# Minibinder variants against an AB hydrolase-1 domain-containing protein

The target is an AB hydrolase-1 domain-containing protein from Gammaproteobacteria.

Target sequence: MDKSITPPHIANLALESRVVFETGSGLLSLLTEKSQSIGSGKPVLVIPGFGASDMSTFILRNYLKRSGFEAHGWGLGINRGTTGKVRDSLIKKVAALHQKTNQKVAVVGWSLGGIFARELARNQTQHIDCVVTLASPFAGSPHGNRLFPIALLVSGKPFTKEDEQSFDRRTTPPPVRTLALHSRTDGIVNWKCSLEPIAAESFNDEVQCSHFGFPSNPQVLRKVAMFIAATPN

Starting binder sequence: MTREERRAAAANYLLYKIMFPDDGASLDEFLDYIADQGLSALFDFVVYMLMGPDSPEMKAWRRRFRRYIRRRRRRR

Predicted structure:
């Protein structure tokens, strides 16, 4: 981990207010963009961020549906940042989606949801086509995430050297095609924490987006759809 | 509100209707509430919507809005 990485500048936190316009623009894109049939029925599992439910990904999921994907929410209520039970449920979901559609599953995760998506792809590689992470704090340092102190407070435990080693092990790219989207003006997660290392099938791309706006921002919606559609037969 | 802000609020009314289809709240009532409370109320709505309709924060926002509607309807 890079311990010099800090939370985003306070000015970026103020820019999170733009999320109201991003949801508006996202809904407008749903209603007015000419739908493209690029999804070919490919199943997509969308995982919400910490403290969020499938409602947070409503715009993204419907944009993907209009593009010809079979988009699904995670179906597990509010993402509380836990546990082996959630992992078992996600494993069952991707296996079932693969069997149902006869296509490997694209997994899209927002914020903490992207960390879950990356882990799922390591564990269930045979069922997963690709991963997209949206402003996910899987790299750099846990201290670059404004939500990290809250997570420590809730856990009641210090962040140990063992935890640091575990974090460093999880920075390796998942063994599938992977796109990581980041925003340099993200007010919650330092954009350096959302970057995949250089590897053959790992990609980074920048968007102009608030942290909270990732599931709604039209630039994000388009880049997600285009990436997950781009699969060798 | 600026034209852009009014359009954003109007679009976000659709998210309110998705979460609470039985509330019977009109677009005009939603816009009036945001105009009276300021854009911070719309920001709070969006953030709490991300948590979902059952979150305590979204429930509290909804109660304030429904109270506002009831007061305005009694004056008419």
């Amino acid at each position: 981990m890079d311990k010099s990485i800090t939370p985003p500048h306070i000015a970026n936190l103020a820019l999170e207010s733009r999320v109201v316009f991003e949801t508006g623009s996202g809904l407008l894109s749903l209603l007015t963009e000419k739908s493209q049939s690029i999804g070919s029925g490919k199943p997509v599992l969308v995982i919400p961020g910490f403290g969020a439910s499938d409602m947070s990904t409503f715009i993204l999921r419907n944009y993907l549906k209009r593009s010809g994907f079979e988009a699904h929410g995670w179906g597990l209520g509010i993402n509380r940042g836990t546990t082996g039970k959630v992992r078992d449920s996600l494993i069952k979901k991707v296996a079932a989606l693969h069997q149902k559609t006869n296509q490997k599953v694209a997994v899209v995760g927002w914020s903490l949801g992207g960390i879950f998506a990356r882990e799922l792809a390591r564990n269930q590689t045979q069922h997963i086509d690709c991963v997209v992470t949206l402003a996910s704090p899987f790299a750099g340092s846990p201290h670059g995430n404004r939500l990290f102190p809250i997570a420590l407070l809730v856990s009641g435990k210090p962040f140990t050297k063992e935890d640091e080693q575990s974090f460093d092990r999880r920075t390796t790219p998942p063994p599938v095609r992977t796109l990581a989207l980041h925003s340099r003006t993200d007010g919650i997660v330092n954009w350096k924490c959302s970057l995949e290392p250089i590897a053959a099938e790992s990609f980074n791309d920048e968007v102009q987006c608030s942290h909270f706006g990732f599931p709604s921002n039209p630039q994000v919606l388009r880049k997600v759809a285009m990436f997950i559609a781009a699969t060798p037969n | 509100m600026t034209r852009e802000e009014r359009r954003a609020a109007a679009a976000n009314y659709l998210l309110y209707k998705i979460m609470f289809p039985d509330d019977g709240a009109s677009l005009d009532e939603f816009l009036d509430y945001i105009a009276d409370q300021g854009l911070s109320a719309l920001f709070d709505f969006v953030v709490y919507m991300l948590m979902g309709p059952d979150s305590p924060e979204m429930k509290a926002w909804r109660r304030r809005f429904r109270r506002y509607i009831r007061r305005r309807r009694r004056r008419r």

Every effect reported here rests on a computer model's assessment of the interface, so structures and outcomes alike are predicted rather than measured.

## Binder helices 1 and 3

The first variant changes the starting binder, which serves as the reference, by Ala8→Ser and Met51→Leu. There is reason to expect that the pair makes binding much weaker. In the reference, Ala8 in helix 1 rests against the target's Phe21, and the backbone of Met51 in helix 3 hydrogen-bonds to the target's Ser53. The variant has no reliable predicted placement. A hydroxyl may suit the aromatic neighbour poorly, but either change could be responsible.

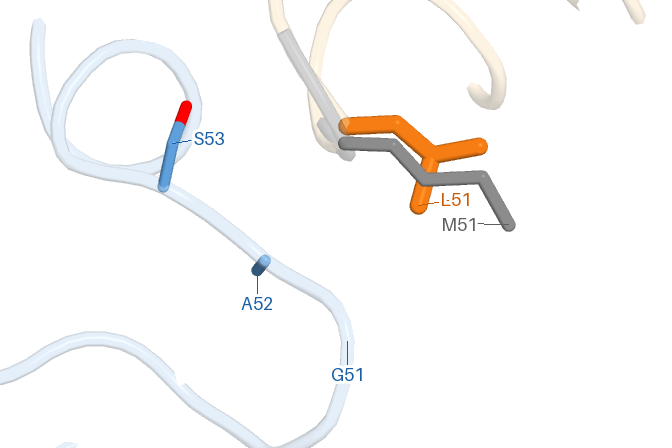
Met51→Leu beside the target's Gly51, Ala52 and Ser53, with the old side chain gray, the new one orange and target residues blue. The close-ups each come from a single predicted structure, whose polar contacts are dashed; the description keeps to bonds found in a majority of the models.

With Leu42→Phe and Met49→Ile, both in helix 3, the complex is likely far looser than with the reference. Leu42 originally meets the target's Val20, and Met49 the target's Met55. A bulky ring and a branched side chain might each fit these spots badly, though the modelled complex is too uncertain to tell.

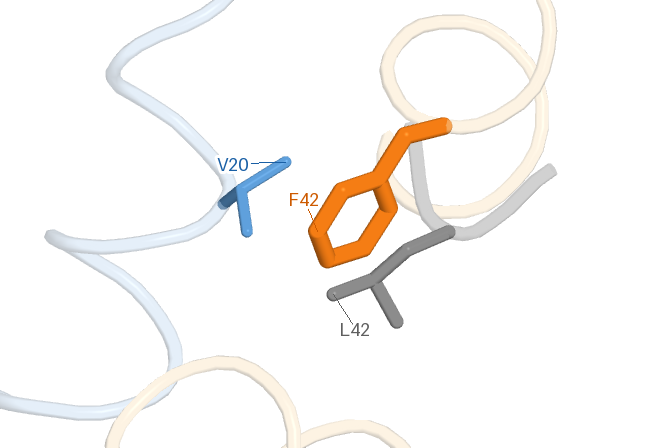
Leu42→Phe beside the target's Val20.

Glu4→Lys with Leu42→Phe appears, in prediction, to impair binding severely. The first change reverses a charge lying against the target's Phe21, and the second again puts a ring by Val20. No dependable arrangement emerges. Phe42 is common to this variant and the previous one, which makes it suspect, although it is never tested alone.

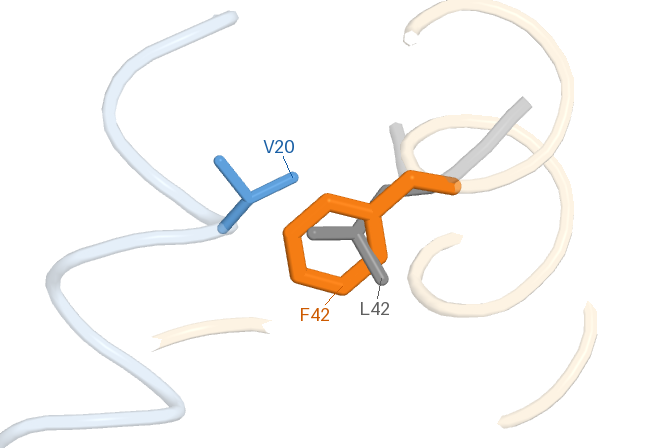
Leu42→Phe beside the target's Val20.

Predicted binding after Leu42→Lys and Met49→Val is greatly reduced, tentatively. Lysine brings charge to the nonpolar contact with the target's Val20, while valine has less reach than the methionine that meets Met55. Both are plausible costs, but the binder's position is again unresolved.

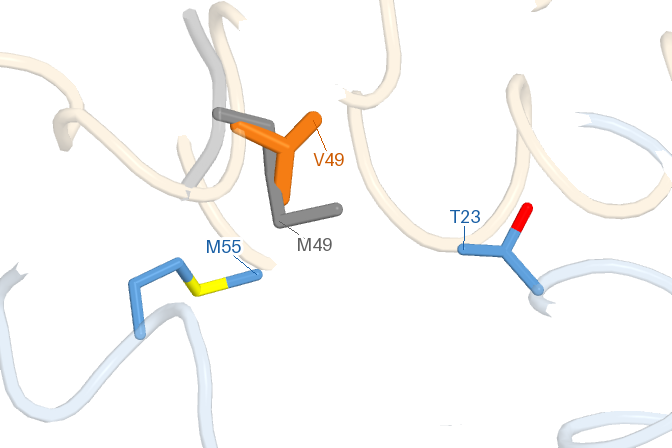
Met49→Val, laid onto the earlier design's pose, with the target's Thr23 and Met55.

Once Leu15→Val and Gly52→His are made, the binder is expected to grip the target far more loosely than the reference does. Leu15 in helix 1 lies against the target's Leu27, and Gly52, in the loop after helix 3, only grazes Ser53 and Met55. Valine may fall short, or histidine may restrict the loop; there is no trustworthy complex to check. The starting design remains the reference.

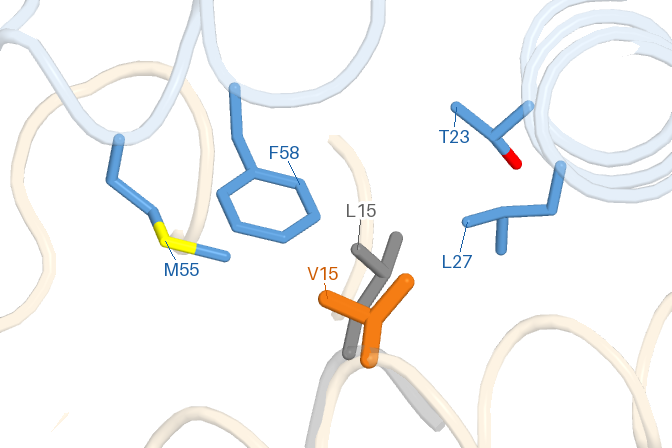
Leu15→Val, laid onto the earlier design's pose, with the target's Thr23, Leu27, Met55 and Phe58.

## The end of helix 3 and the target's Gly51–Ser53 loop

Relative to the reference, Met51→Arg with Tyr68→Trp makes a better predicted binder. Arg51 keeps the backbone hydrogen bond to the target's Ser53 and adds a bond to the backbone of the target's Gly51, a natural partner for a long hydrogen-bond donor. The binder's Leu39 also comes against Phe21. Position 68, in helix 4, makes no lasting target contact with either side chain, so arginine is the more obvious explanation, though an indirect effect of tryptophan is possible. Both changes carry forward in the new reference.

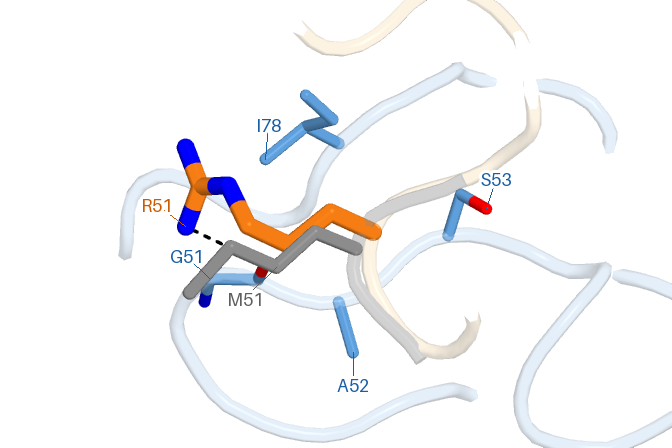
Met51→Arg with the target's Gly51, Ala52, Ser53 and Ile78.

There is reason to expect that Asn12→Met with Arg51→His makes binding much weaker. Asn12 in helix 1 hydrogen-bonds to the target's Thr23 and to the backbone of Val20, whereas methionine simply leans on Thr23. His51 keeps the backbone link to Ser53 but touches the target's Gly51 without bonding to it. The binder's Leu14 gains Leu27, while Leu39 leaves Phe21. Polar contacts disappear at both changed sites, and their shares of the loss cannot be separated.

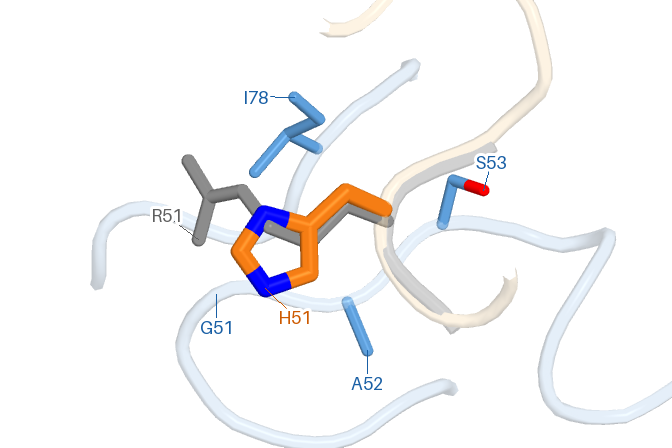
Arg51→His with the target's Gly51, Ala52, Ser53 and Ile78.

The complex bearing Leu50→Lys and Arg51→Pro is likely about as tight as with the reference. Leu50 lies against the target's Ser56 and Phe212 and pairs backbone to backbone with Ser53. Lysine retains the Ser53 and Ser56 contacts, bonds further to Ser53, reaches Trp110 and hydrogen-bonds to the backbone of Phe212. Pro51 gives up the bond to the target's Gly51 but keeps Ser53 and meets Ile78. In helix 1, Arg7 gains the target's Leu28 and Asn12 loses its bond to Thr23. Gains and losses may cancel, and neither change is kept.

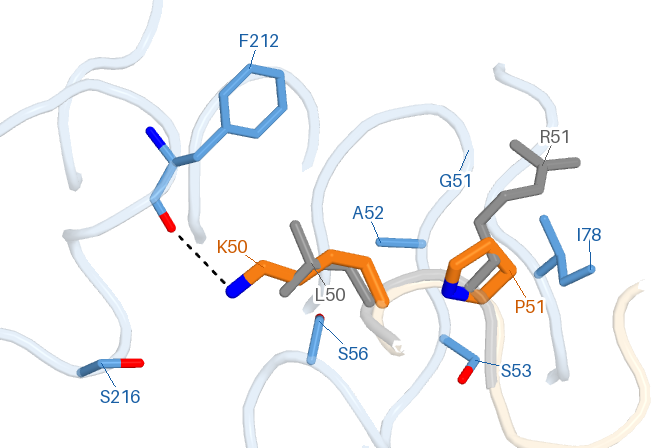
Leu50→Lys and Arg51→Pro with the target's Gly51, Ala52, Ser53, Ser56, Ile78, Phe212 and Ser216.

## The target's helical face from Ser17 to Leu31

Leu39→Phe, in helix 3, appears to improve predicted binding. Leucine reaches only the target's Phe21, while phenylalanine spreads across Ser17, Val20 and Phe21. The change stands alone, so the gain belongs to it, probably because the broad ring covers more of this largely nonpolar patch. This variant becomes the reference.

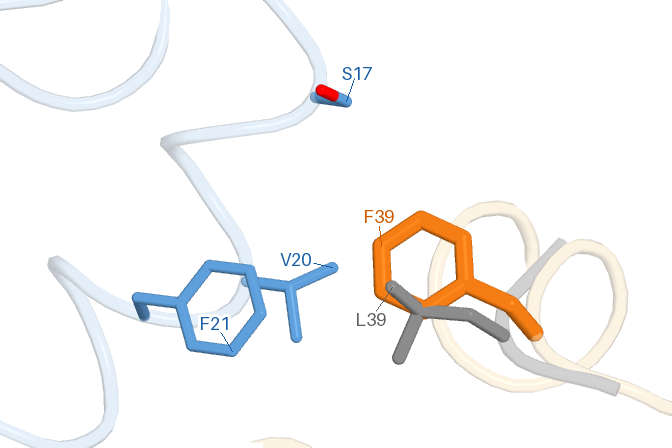
Leu39→Phe with the target's Ser17, Val20 and Phe21.

Predicted binding after Leu14→Phe and Leu15→Ile is sharply reduced, tentatively. Leu14 only brushes the target's Leu27 and Leu31, whereas Phe14 settles against Leu27. Ile15 keeps leucine's contacts with Leu27 and Met55 and adds Phe58. Elsewhere, however, the binder's Asn12 loses its hydrogen bonds to Val20 and Thr23, and Met49 parts from Met55. The new shapes may shift the helices, so that local gains cost contacts farther away.

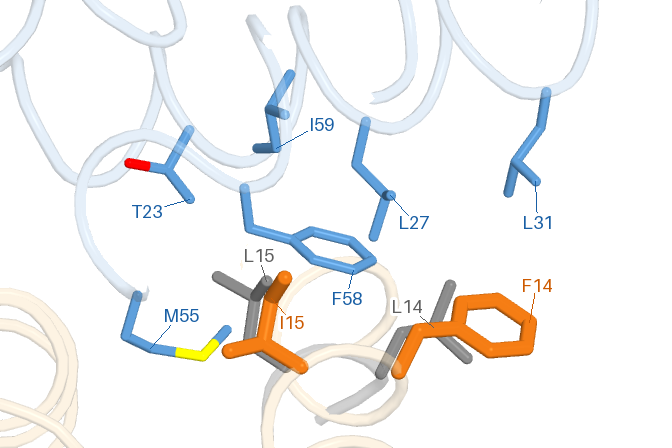
Leu15→Ile and Leu14→Phe with the target's Thr23, Leu27, Leu31, Met55, Phe58 and Ile59.

Once Leu15→Ile and Val46→Asn are made, the binder is predicted to hold the target far more loosely than the reference does. Here Ile15 keeps the target's Leu27 but loses Met55. Val46 in helix 3 sits against Val19 and Val20; asparagine gives up Val19 and hydrogen-bonds to Thr23, which loses its bond with Asn12. The binder's Phe39 leaves Ser17 and Met49 leaves Met55, despite added contacts at Leu14 and Leu50. An amide may be a poor match for the target's valines, and Ile15 is again under suspicion.

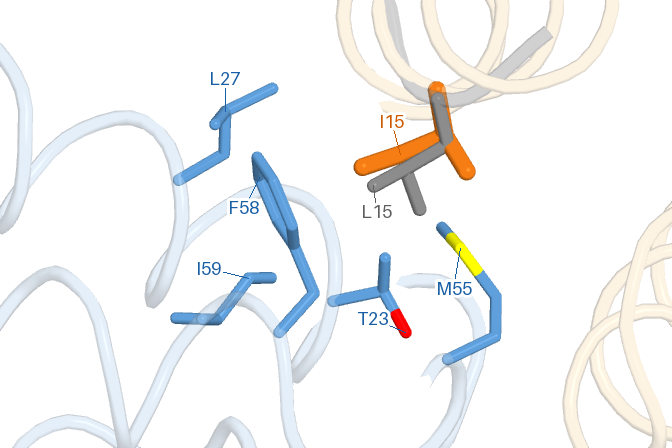
Leu15→Ile with the target's Thr23, Leu27, Met55, Phe58 and Ile59.

Relative to the reference, Asn12→Ala with Ile18→Leu makes a poorer predicted binder. Alanine drops the hydrogen bonds to the target's Val20 and Thr23 and has no steady contact in their place. Leu18 keeps isoleucine's contact with Phe58 and adds Met55, while the binder's Met49 loses Met55. Ala8, Ala11 and Leu14 pick up nonpolar contacts, but these may not make up for the vacancy at position 12.

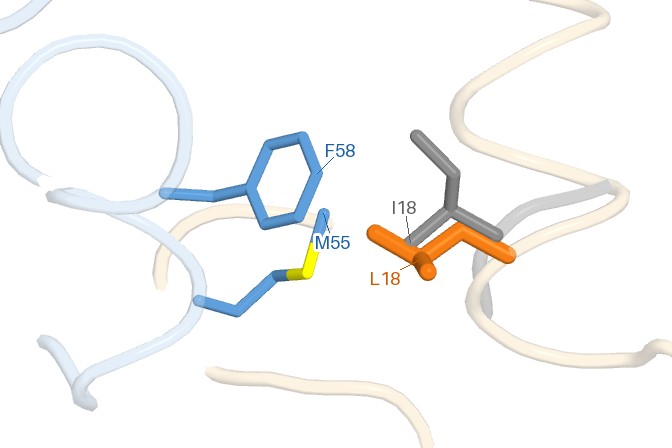
Ile18→Leu with the target's Met55 and Phe58.

There is reason to expect that Val46→Ile alone makes binding weaker. Isoleucine keeps the target's Val19 and Val20 and extends to Thr23, but the binder's Phe39 loses Ser17. The extra carbon may nudge helix 3 out of place, suggesting that valine already fills this site. The reference stays as it is.

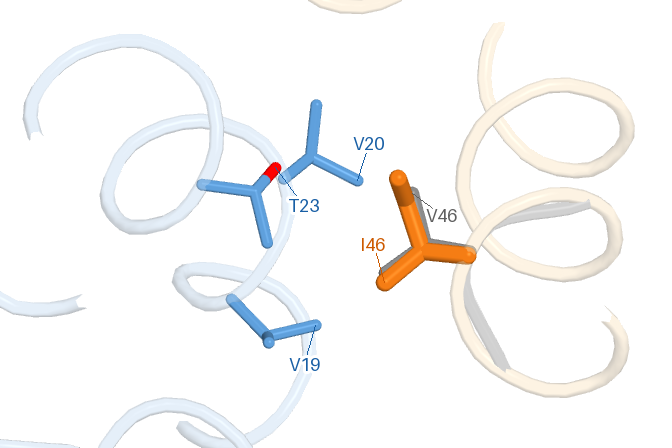
Val46→Ile with the target's Val19, Val20 and Thr23.

## Helix 1 and the tip of helix 3

With Glu4→Asp and Arg51→Lys, the complex is likely no tighter or looser than with the reference. Either acid at position 4 only skims the target's Phe21. Lys51 keeps the backbone bond to Ser53 but lacks arginine's bond to the target's Gly51, and the binder's Ala8 gains Val20. As with the proline variant, this suggests that the Gly51 bond is dispensable. Neither change carries forward.

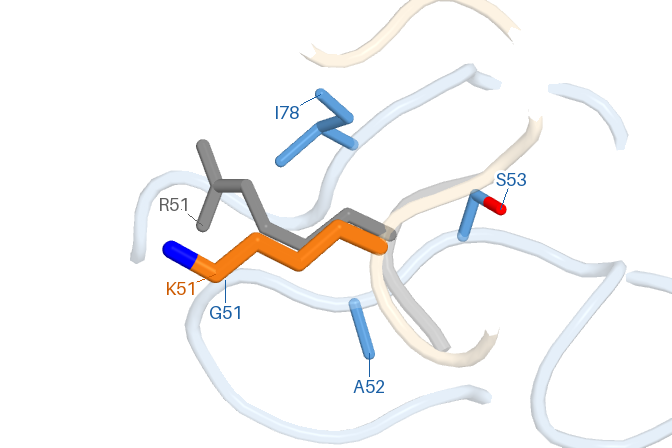
Arg51→Lys with the target's Gly51, Ala52, Ser53 and Ile78.

Asn12→Leu with Leu50→Gln appears to improve predicted binding. Leu12 trades asparagine's hydrogen bonds for nonpolar contact with the target's Thr23, so those bonds are not essential. Gln50 keeps the backbone pairing with Ser53 and the contact with Ser56, and hydrogen-bonds to the backbone of Phe212, where leucine merely touches that residue. The binder's Leu15 also gains Phe58. The amide seems well suited to this site, but Lys50 makes a similar bond without a net gain, and neither change is isolated. Both enter the new reference.

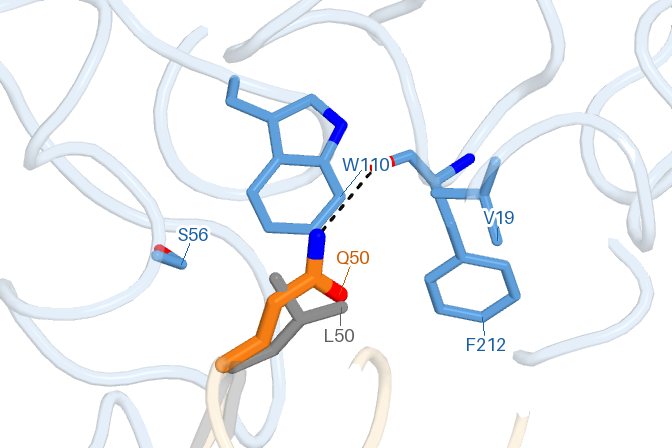
Leu50→Gln with the target's Val19, Ser56, Trp110 and Phe212.

Predicted binding after Leu12→Glu and Leu15→Gly is reduced, tentatively. Glu12 keeps the target's Thr23, adds Val20 and hydrogen-bonds to the backbone of Gly24. Glycine, however, gives up Leu15's spread over Leu27, Met55 and Phe58, leaving only a faint touch on Met55. The binder's Pro53 also loses Met55, while Arg7, Ile18 and Val46 gain contacts. An emptied hydrophobic site and a more flexible helix are plausible causes, though the new charge may contribute. The changes are dropped.

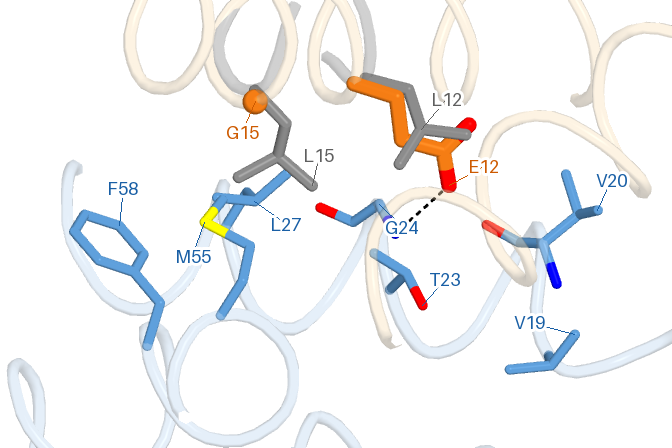
Leu12→Glu and Leu15→Gly with the target's Val19, Val20, Thr23, Gly24, Leu27, Met55 and Phe58.

## What the predictions favor

The best design overall carries Asn12→Leu, Leu39→Phe, Leu50→Gln, Met51→Arg and Tyr68→Trp. It is predicted to bind far better than the starting design, with a confidently modelled interface.

Final binder sequence: MTREERRAAAALYLLYKIMFPDDGASLDEFLDYIADQGFSALFDFVVYMQRGPDSPEMKAWRRRFRRWIRRRRRRR

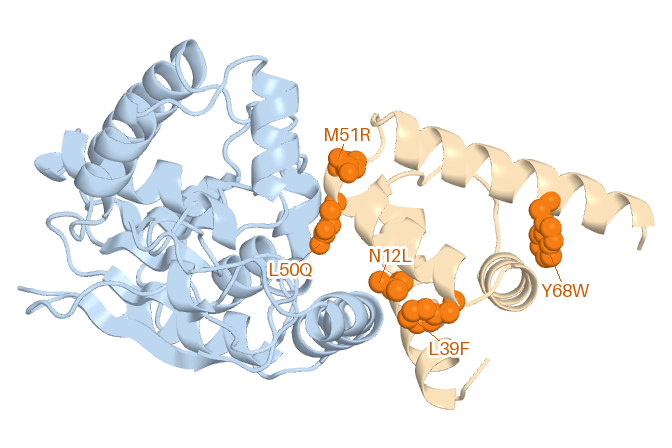
The whole final complex, with the target pale blue, the binder pale orange and the side chains that differ from the start as orange spheres.

The predictions favor a mostly nonpolar surface on binder helices 1 and 3. In helix 1, small residues at positions 8 and 11 face the target's Phe21 and Gly24, Leu12 meets Thr23, and Leu15, Ile18 and Met19 together cover Leu27, Met55 and Phe58. In helix 3, Phe39, Leu42, Phe43 and Val46 cover the target's Ser17, Val19, Val20 and Phe21, while Met49 and the nearby Pro53 meet Met55. The clearest individual preferences are an aromatic ring at position 39 and valine over isoleucine at 46.

At the end of helix 3, the predictions favor backbone hydrogen bonds to the target's Ser53 and long polar side chains: glutamine at 50, reaching the backbone of Phe212, and arginine at 51, where lysine also seems tolerated.

They argue against extra bulk or an amide at position 46, replacing the leucines at 15 and 42, shortening Met49, and leucine or histidine at 51. Apart from the bulk at 46, these cautions all come from paired changes and are less certain. An added contact is no guarantee of better predicted binding, especially when neighbouring residues lose theirs.